Designing an antibody against an IrrE N-terminal-like domain

The surface this antibody Fv covers runs from the end of a helix across several strands and their connecting loops, mixing acidic side chains with hydrophobic patches. It belongs to an IrrE N-terminal-like domain-containing protein from Actinomycetes. All structures and binding effects described here are computed predictions, and nothing has been measured.

Target sequence: MLTLKNKGGETVGITLNQLYQIAENAELNIIETPLNDDEMGYYDDSTHTILLDNTLNDRQKKCTLAHELVHAKHHDSNHDKRTEARTIRETANWLIDPLEYATIEQLYEGNGTLMALELDITMQVLDDYQHILASRF

Starting design: VH: EVQLQQSGPELVKPGASVKISCKASGYILTSSNINWVKQSPEKSLEWIGEMLPSDGETTYNQNFKAKATLTVDQSSSTAYMQLKSLTSEDSAVYYCARFKIRTIGGKQIVENVWGTGTTVTVSS VL: DIQMTQSPASLSASVGATVTITCRTSENKHTVVAWYQQRQGKSPQLLVYANENLVDGVPSRFSGSGSGTQYSLKINSLQSEDVARYYCQHHFRSPKTFGGGTQLEIK

Predicted complex (target, then binder):
């Protein structure tokens, strides 16, 4: 089994604990509670508060918190289609290192499940990133 | 050991202004939002607004936008609320409050601390 | 603005009884409710946050529940020390509206 992490030059993707620290440094509240309608997270700019669904596993929570932090960075007051599209792209580019992605893509021969596991992201974020790559023209 | 100490009671005339202080001890003021709440003599509670002390960003209840101004002095760890154009309907107890939910090691920790309250009486 | 309709306005019950205070919200999405106890002459104190999370140190006879537009604070085995005024609050979006309050008395 090949590991993509090495000592002296490690580029490890951002961790869930680091995302919580970013939220703390930005003075954001995070409320973890059941959400309806398959919603995983929501950001409200007026109260500087993020909701996270409390049934998320750590990988889902990481990707969802990163998404809501991108909304917070931009002070988004609405979540229209354009704002969400920007947020999706920015989140994927934040969570995925291009060099690590290229290595993992070669190692797993495009097996998305294994790639997402190794990149420590959800399949949705992986799909988002792959759409970004495919749409470059 | 977080405490919020508010300034003492105020007796003021209609049309005047008052500035209520809320001094934090036991934590860094800039690490949490400060909320302000009005309690009428009839005991109803109204949320006035909140402020992010680090950059002074404020969010007001629409009903209080013309009445209240929230500010902070970071060097003294003191938040302020100014109430202007006072009328008898502004006679109330005013609270500052911290409400912070943090997640540390997968556990949520809630910090809810209320100030001692400041009685404002507007008399003709 | 979200409205919080709290009921009943006043409540009288015997020691040992179970009582329930309710809040109905005008919105059914992203509703996050806190419950406060205010004893006579004191500042409010948080009992429950985010609908059902009991604050450390609050007696386990207190519980919060609810979803959609209906939320409740339940007090089992009512004690004389529970005489207070109780408020719900929507505490996620602006405005962070309070319910009208419930005065609880022992009869």
């Amino acid at each position: 089994m090949l590991t993509l992490k090495n000592k002296g030059g490690e580029t490890v993707g951002i961790t869930l604990n680091q995302l919580y620290q970013i939220a703390e440094n930005a003075e954001l509240n995070i409320i973890e509670t059941p959400l309806n309608d398959d919603e995983m997270g929501y950001y409200d700019d007026s109260t500087h508060t993020i909701l996270l669904d409390n049934t998320l596993n750590d990988r889902q929570k990481k990707c969802t918190l990163a998404h809501e932090l991108v909304h917070a960075k931009h002070h988004d007051s609405n979540h229209d289609k354009r704002t969400e599209a920007r947020t999706i792209r920015e989140t994927a580019n934040w969570l995925i290192d291009p060099l690590e992605y290229a290595t993992i893509e070669q190692l797993y021969e495009g097996n998305g499940t294994l790639m997402a596991l190794e990149l420590d992201i959800t399949m949705q974020v992986l799909d988002d990133y792959q759409h970004i790559l495919a749409s470059r023209f | 050991e977080v405490q919020l100490q508010q300034s003492g009671p105020e007796l003021v005339k209609p049309g005047a202004s008052v500035k209520i202080s809320c001094k934090a001890s036991g934590y860094i003021l800039t690490s949490s939002n400060i909320n302000w709440v009005k309690q009428s003599p009839e005991k109803s509670l109204e949320w006035i607004g909140e402020m992010l002390p680090s950059d002074g960003e404020t969010t007001y209840n629409q009903n209080f936008k013309a009445k209240a101004t929230l500010t902070v002095d970071q060097s003294s760890s003191t938040a302020y609320m100014q109430l202007k154009s006072l009328t008898s309907e502004d006679s109330a107890v005013y609270y500052c409050a911290r409400f912070k939910i943090r997640t540390i090691g997968g556990k949520q920790i809630v910090e809810n601390v209320w100030g001692t309250g400041t009685t404002v009486t507007v008399s003709s | 603005d979200i409205q919080m309709t709290q009921s009943p306005a006043s409540l009288s019950a015997s020691v040992g009884a179970t009582v329930t205070i309710t809040c109905r919200t005008s919105e059914n999405k992203h509703t996050v409710v806190a419950w406060y106890q205010q004893r006579q002459g004191k500042s409010p104190q948080l009992l429950v946050y985010a609908n059902e999370n009991l604050v450390d140190g609050v007696p386990s006879r207190f519980s919060g529940s609810g979803s959609g537009t209906q939320y409740s604070l339940k007090i089992n085995s009512l004690q004389s020390e529970d005489v207070a005024r109780y408020y719900c609050q929507h505490h996620f979006r602006s405005p962070k509206t309070f319910g009208g309050g419930t005065q609880l008395e022992i009869k």

Numbering runs sequentially along each chain, not by an antibody scheme. Binder residues carry VH or VL, and unprefixed residues are the target's. Each trial edits the best design so far, called the incumbent, and is compared with it.

At the start, VH CDR-H3 lies along target Y20, E24 and the strand from N29 to E32, while CDR-H2 reaches E27, S46 and H48. VL CDR-L1 and CDR-L3 cover the patch around Y42 and L51.

Trial 1. What happens with VH F99W and K100E plus VL F92R and K96G?

Result: The set is predicted to be severely damaging, and the starting design stays. VH K100 in CDR-H3 forms a salt bridge with target E24, which a glutamate would be expected to repel. VL F92 in CDR-L3 rests on Y42, D44, T49 and L51, a partly hydrophobic bed that probably suits arginine poorly. The variant has no reliable pose, so these explanations are inferences.

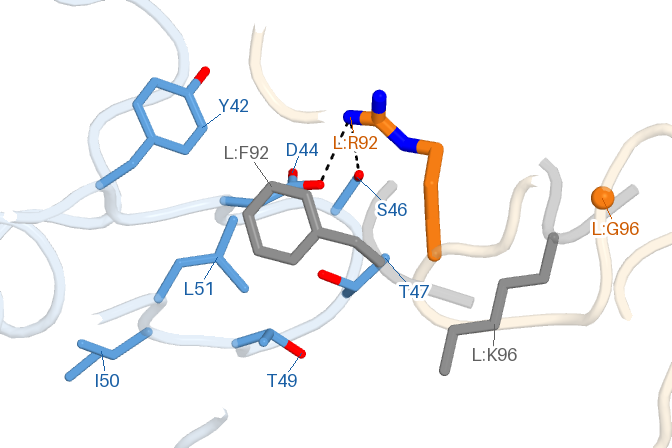
VL F92R and K96G near target Y42, D44, T47 and L51, with old side chains gray, new ones orange and target residues blue, as in all close-ups. In every panel, a dashed line is a polar contact in that particular model; only those that persist from model to model count as bonds in the text.

Trial 2. How do VH S32Y and E57W fare with VL K29P and R93Y?

Result: They are predicted to be strongly damaging and are dropped. VL R93 lies against target D44, so tyrosine removes a positive charge beside an acid. VH E57 only grazes H48, and the other edited positions make no stable contact. Added bulk or a proline-distorted CDR-L1 could also matter, but no dependable pose emerges to settle it.

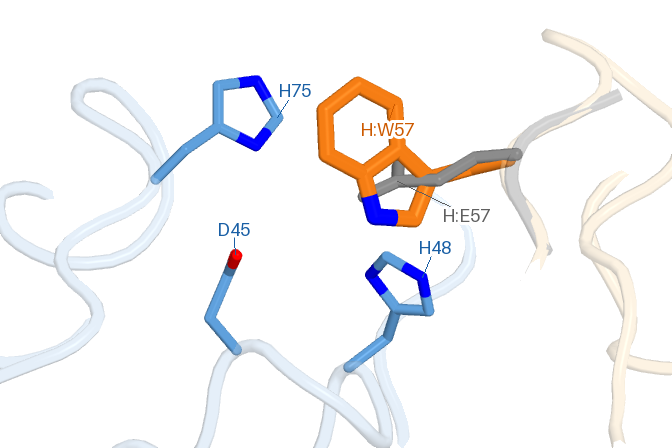
VH E57W, laid onto the earlier design's pose, near target D45, H48 and H75.

Trial 3. What follows from VH T103I with VL N28M?

Result: The pair is predicted to be tolerated, leaving the incumbent in place. Isoleucine at VH 103 leans on target Y20 as threonine does. VL 28 goes from brushing N36 to hydrogen bonding with it through the binder's backbone. VH Q108 swaps its bond from the I30 backbone to the E32 backbone and loses its packing on E32, so gains and losses may cancel.

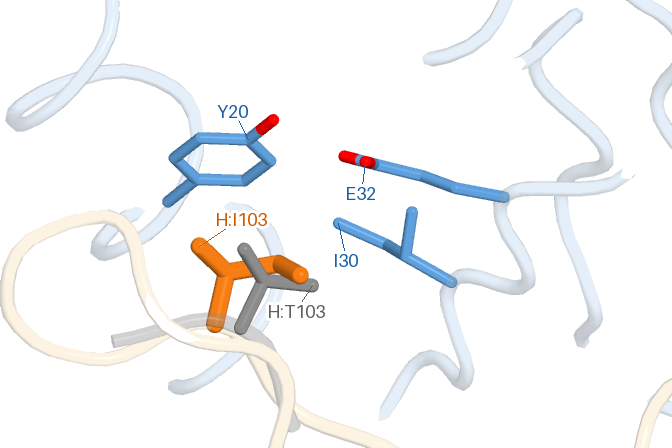
VH T103I beside target Y20, I30 and E32.

Trial 4. What is the effect of VL N51S and F92Y?

Result: This pair is predicted to be damaging and is not kept. VL N51 in CDR-L2 hardly reaches target T33, whereas VL F92 is well seated by Y42 and L51. The extra hydroxyl may fit badly there, although the edits are not separated and the new pose is uncertain.

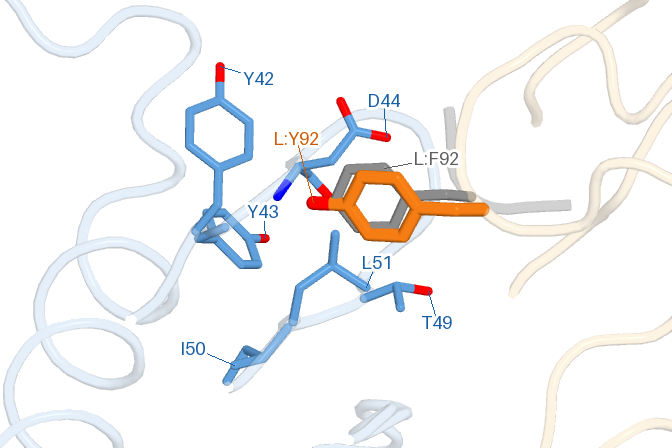
VL F92Y among target Y42, D44, T49 and L51.

Trial 5. How does CDR-H3 respond to VH R102Y and Q108F?

Result: The predicted effect is heavily damaging, so the incumbent stands. VH R102 pairs with target E24, and VH Q108 hydrogen bonds to the I30 backbone while lying against E32. Tyrosine cannot form the salt bridge, and phenylalanine has no polar group for the backbone. Without a trustworthy pose, neither loss can be singled out.

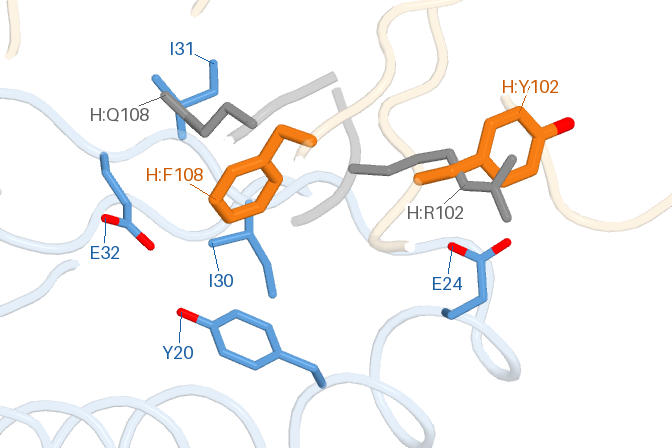
VH R102Y and Q108F near target Y20, E24, I30 and E32.

Trial 6. What comes of VH S32E, S54T and E57R with VL V32A?

Result: Together they are predicted to be tolerated, and none is carried forward. VH R57 gains a salt bridge to target D45, but VH T54 loses serine's hydrogen bond to E27, and VH E32 puts a like charge near that acid. VL A32 keeps I31 and gives up L51, while VL H91 and F92 settle onto I31. These changes appear to balance.

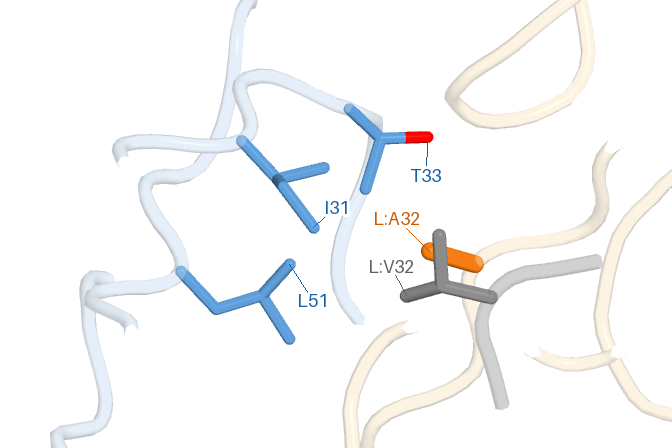
VL V32A beside target I31, T33 and L51.

Trial 7. What do VL H30F, F92M, R93A and K96H do?

Result: They are predicted to be very damaging and are discarded. VL H30 in CDR-L1 hydrogen bonds to target E39 and sits against Y42 and L51. Phenylalanine keeps a ring but cannot make that bond. The other edits replace the CDR-L3 side chains touching Y42, D44 and T47, plausibly undermining the whole VL grip, and no convincing pose remains.

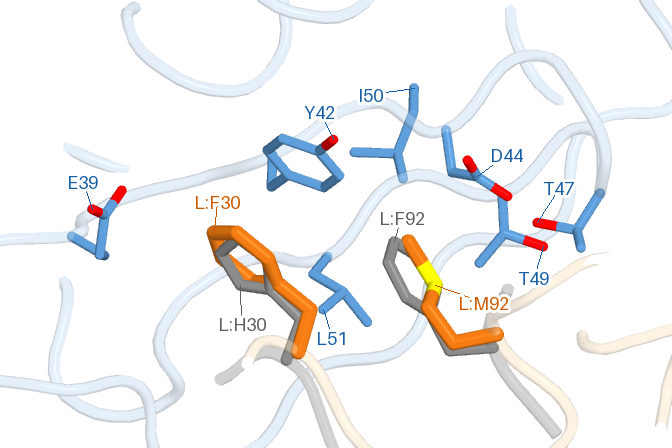
VL H30F and F92M near target E39, Y42, D44 and L51.

Trial 8. What happens with VH F99L and VL K96L?

Result: The pair is predicted to be advantageous and enters the incumbent. VH 99 still just brushes target N29, and VL 96 touches T47 more lightly than before, so direct contacts do not explain the gain. Nearby, VH I101 adds a backbone-to-backbone hydrogen bond with I30, and the VL S94 backbone bonds to S46. The leucines may let both loops seat better.

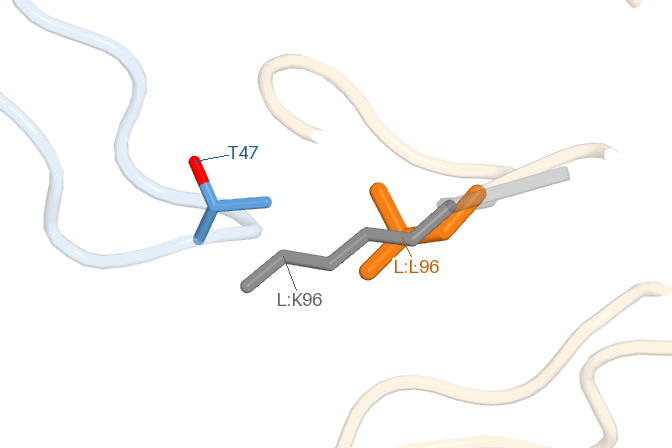
VL K96L beside target T47.

Trial 9. How does VH K100F fare with VL H91Y, R93Y and S94Q?

Result: A strongly damaging effect is predicted, and the edits are dropped. Phenylalanine cannot reproduce the hydrogen bond from VH K100 to the target L28 backbone. In CDR-L3, the arginine against D44 disappears, and larger side chains arrive near I31 and S46. Lost polar contacts and crowding are both plausible, but the pose is too uncertain to tell.

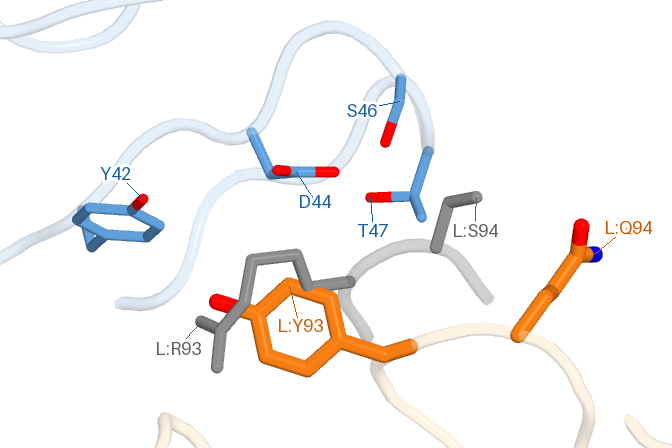
VL R93Y and S94Q near target Y42, D44, S46 and T47.

Trial 10. What follows from VH N33H, R102F, T103I and I109V?

Result: This combination is predicted to be advantageous and is kept. VH 33 in CDR-H1 goes from skimming target T47 and H48 to hydrogen bonding with N29 and the E27 backbone while resting on H48. VH I103 trades threonine's hydrogen bond to E32 for packing across Y20, I30 and E32. VH F102 gives up the E24 salt bridge, VH K100 loses its L28 bond, and VH 109 stays out of contact.

Since VH T103I brought no net gain in trial 3, the histidine is a likely contributor, though it is not tested alone. The VH R102 salt bridge is dispensable here, which shifts suspicion in trial 5 toward VH Q108F.

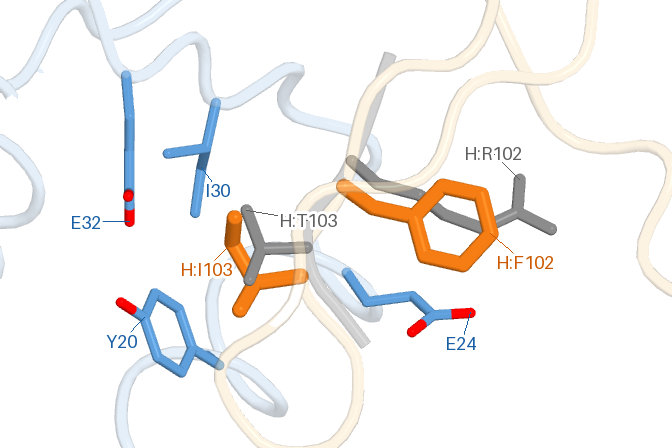
VH T103I and R102F near target Y20, E24, I30 and E32.

Trial 11. What is the effect of VH L52Y, S54K and E57D with VL S94A?

Result: These edits are predicted to be advantageous and join the incumbent. In CDR-H2, VH 52 shifts from target E27 and H48 to T47 and H48, adding a hydrogen bond to the S46 backbone. VH K54 lies along E27, bonds to it through its own backbone and reaches the N25 backbone. The shorter VH D57 keeps its bond to H48 without glutamate's close approach to acidic D45. VL A94 preserves the backbone bond to S46. Better polar pairing probably helps, but the credit is shared.

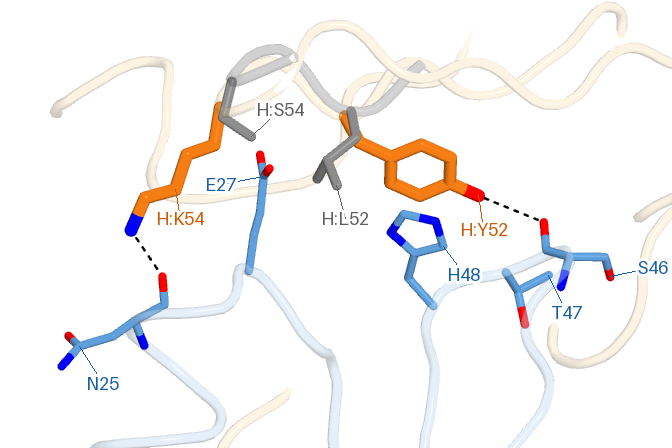
VH L52Y and S54K near target N25, E27, S46, T47 and H48.

Trial 12. What comes of VH I103M with VL A50Q, F92H and A94L?

Result: The set is predicted to be severely damaging, and the incumbent remains. Histidine makes VL 92 more polar against target Y42 and L51. Both alanines grow, VL 50 near I31 and T33 and VL 94 beside S46, while flexible methionine replaces the isoleucine on Y20. Any of these could contribute, and no reliable pose is found.

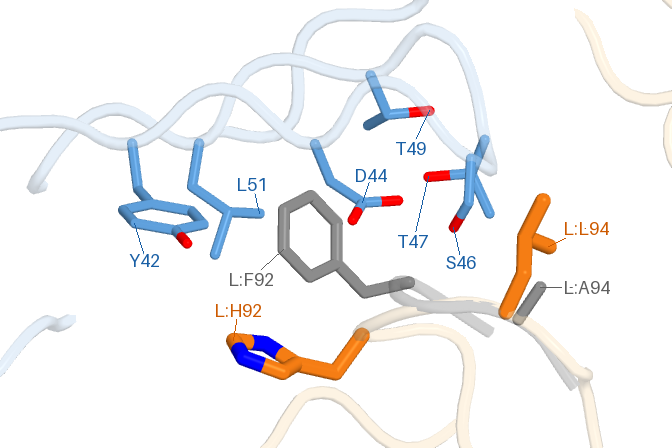
VL F92H and A94L, laid onto the earlier design's pose, near target Y42, D44, S46 and L51.

Trial 13. How do VH E50D and VL F92S fare?

Result: They are predicted to be damaging and are not retained. Serine at VL 92 makes a backbone hydrogen bond to target T47 but abandons the ring's packing on Y42, D44, T49 and L51, a likely cost. VH 50 merely shifts its faint contact from T47 to S46, yet CDR-H2 also loosens. VH Y52 loses S46 and T47, and VH D57 nears the like charge of D45.

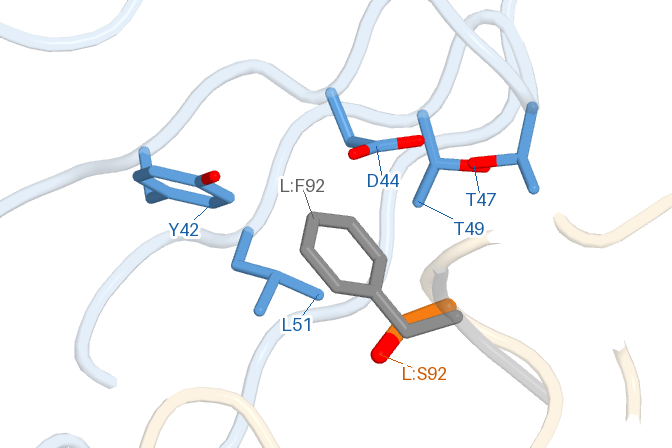
VL F92S among target Y42, D44, T47, T49 and L51.

Trial 14. What do VH L29I and I104K do?

Result: The prediction is that they are advantageous, so both are adopted. VH 29 in CDR-H1 gains only a glancing contact with target E27, and VH 104 in CDR-H3 has no stable contact before or after. The contacts do not explain the gain, though extra positive charge may suit this acidic target.

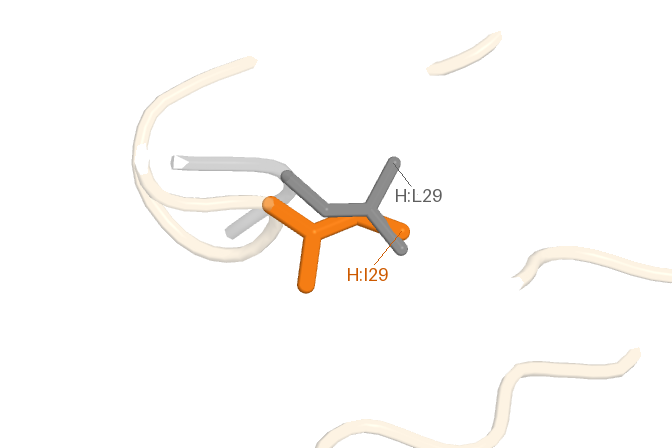
VH L29I, with no target residue close enough to be drawn.

Trial 15. What happens with VH L99I and Q108N plus VL A50Y and L96K?

Result: These are predicted to be heavily damaging and are dropped. VL Y50 gains packing on target I31, but the pose shifts. VH N108, shorter than glutamine, no longer holds E32, VH I99 leaves N29, and VL K96 leaves T47. The unedited VH H33 also loses its bonds to E27 and N29. One new contact apparently cannot offset displacing the rest.

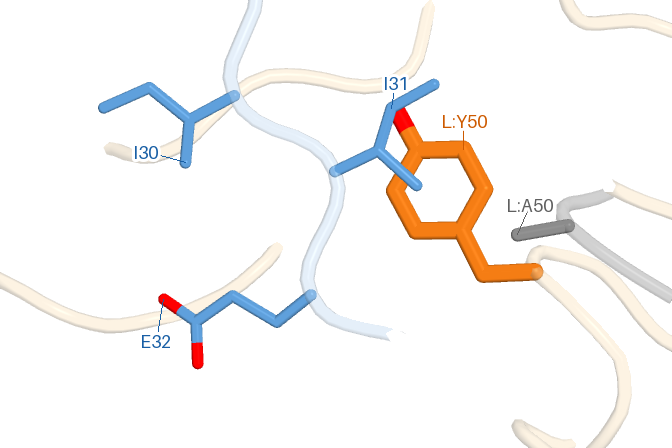
VL A50Y near target I30, I31 and E32.

Trial 16. What follows from VH H33I and D57Y with VL H30V and F92Y?

Result: The outcome is predicted to be strongly damaging, and the incumbent stays. Isoleucine and valine cannot make the histidines' hydrogen bonds to target E27, N29 and E39. Tyrosine puts bulk where VH D57 bonds to H48, and VL F92Y recurs from trial 4. No credible pose remains to apportion the loss.

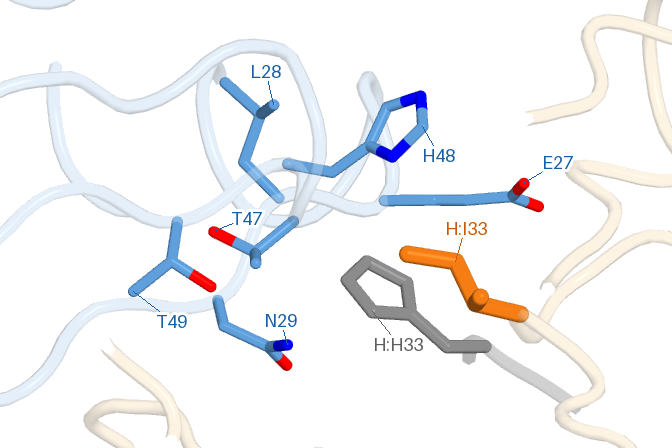
VH H33I near target E27, N29, T47 and H48.

The best design overall comes from trial 14. It carries VH L29I, N33H, L52Y, S54K, E57D, F99L, R102F, T103I, I104K and I109V, with VL S94A and K96L. It is predicted to be far better than the start, and its interface is modelled with confidence.

Final design: VH: EVQLQQSGPELVKPGASVKISCKASGYIITSSHINWVKQSPEKSLEWIGEMYPKDGDTTYNQNFKAKATLTVDQSSSTAYMQLKSLTSEDSAVYYCARLKIFIKGGKQVVENVWGTGTTVTVSS VL: DIQMTQSPASLSASVGATVTITCRTSENKHTVVAWYQQRQGKSPQLLVYANENLVDGVPSRFSGSGSGTQYSLKINSLQSEDVARYYCQHHFRAPLTFGGGTQLEIK

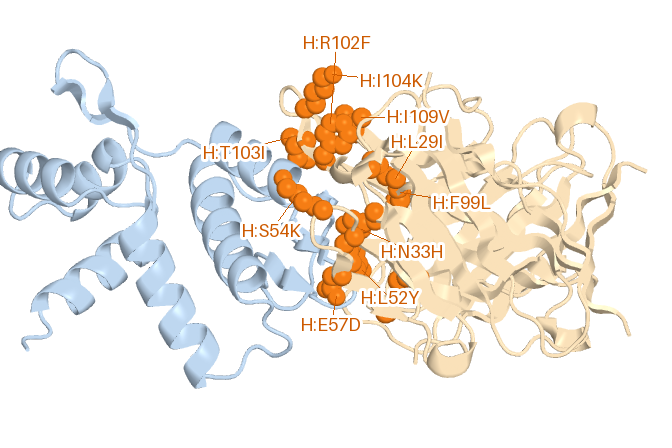
The whole final complex, with the target pale blue, the binder pale orange and side chains that differ from the start as orange spheres.

What does this target want from a binder? Because the edits came in groups, preferences at single positions remain inferences. Over target Y42 and L51, the predictions favor phenylalanine at VL 92, where every replacement belongs to a losing variant, and histidine at VL 30, which also bonds to E39. They favor arginine at VL 93 beside D44, a small residue at VL 94 and leucine at VL 96 against T47.

Around target E27, N29 and H48, they favor side chains that both pack and hydrogen bond: histidine at VH 33, tyrosine at VH 52, lysine at VH 54 and aspartate at VH 57, with VH T59 bonding to the S46 backbone. In CDR-H3, they favor lysine at VH 100 for E24, VH I101 with its backbone paired to the target strand, isoleucine at VH 103 on Y20, and glutamine at VH 108 to reach the E32 backbone.

The predictions argue against acids facing the target's acids, large rings at VH 57, bulkier residues at VL 50 or VL 94, and replacing the hydrogen-bonding histidines with purely hydrophobic side chains.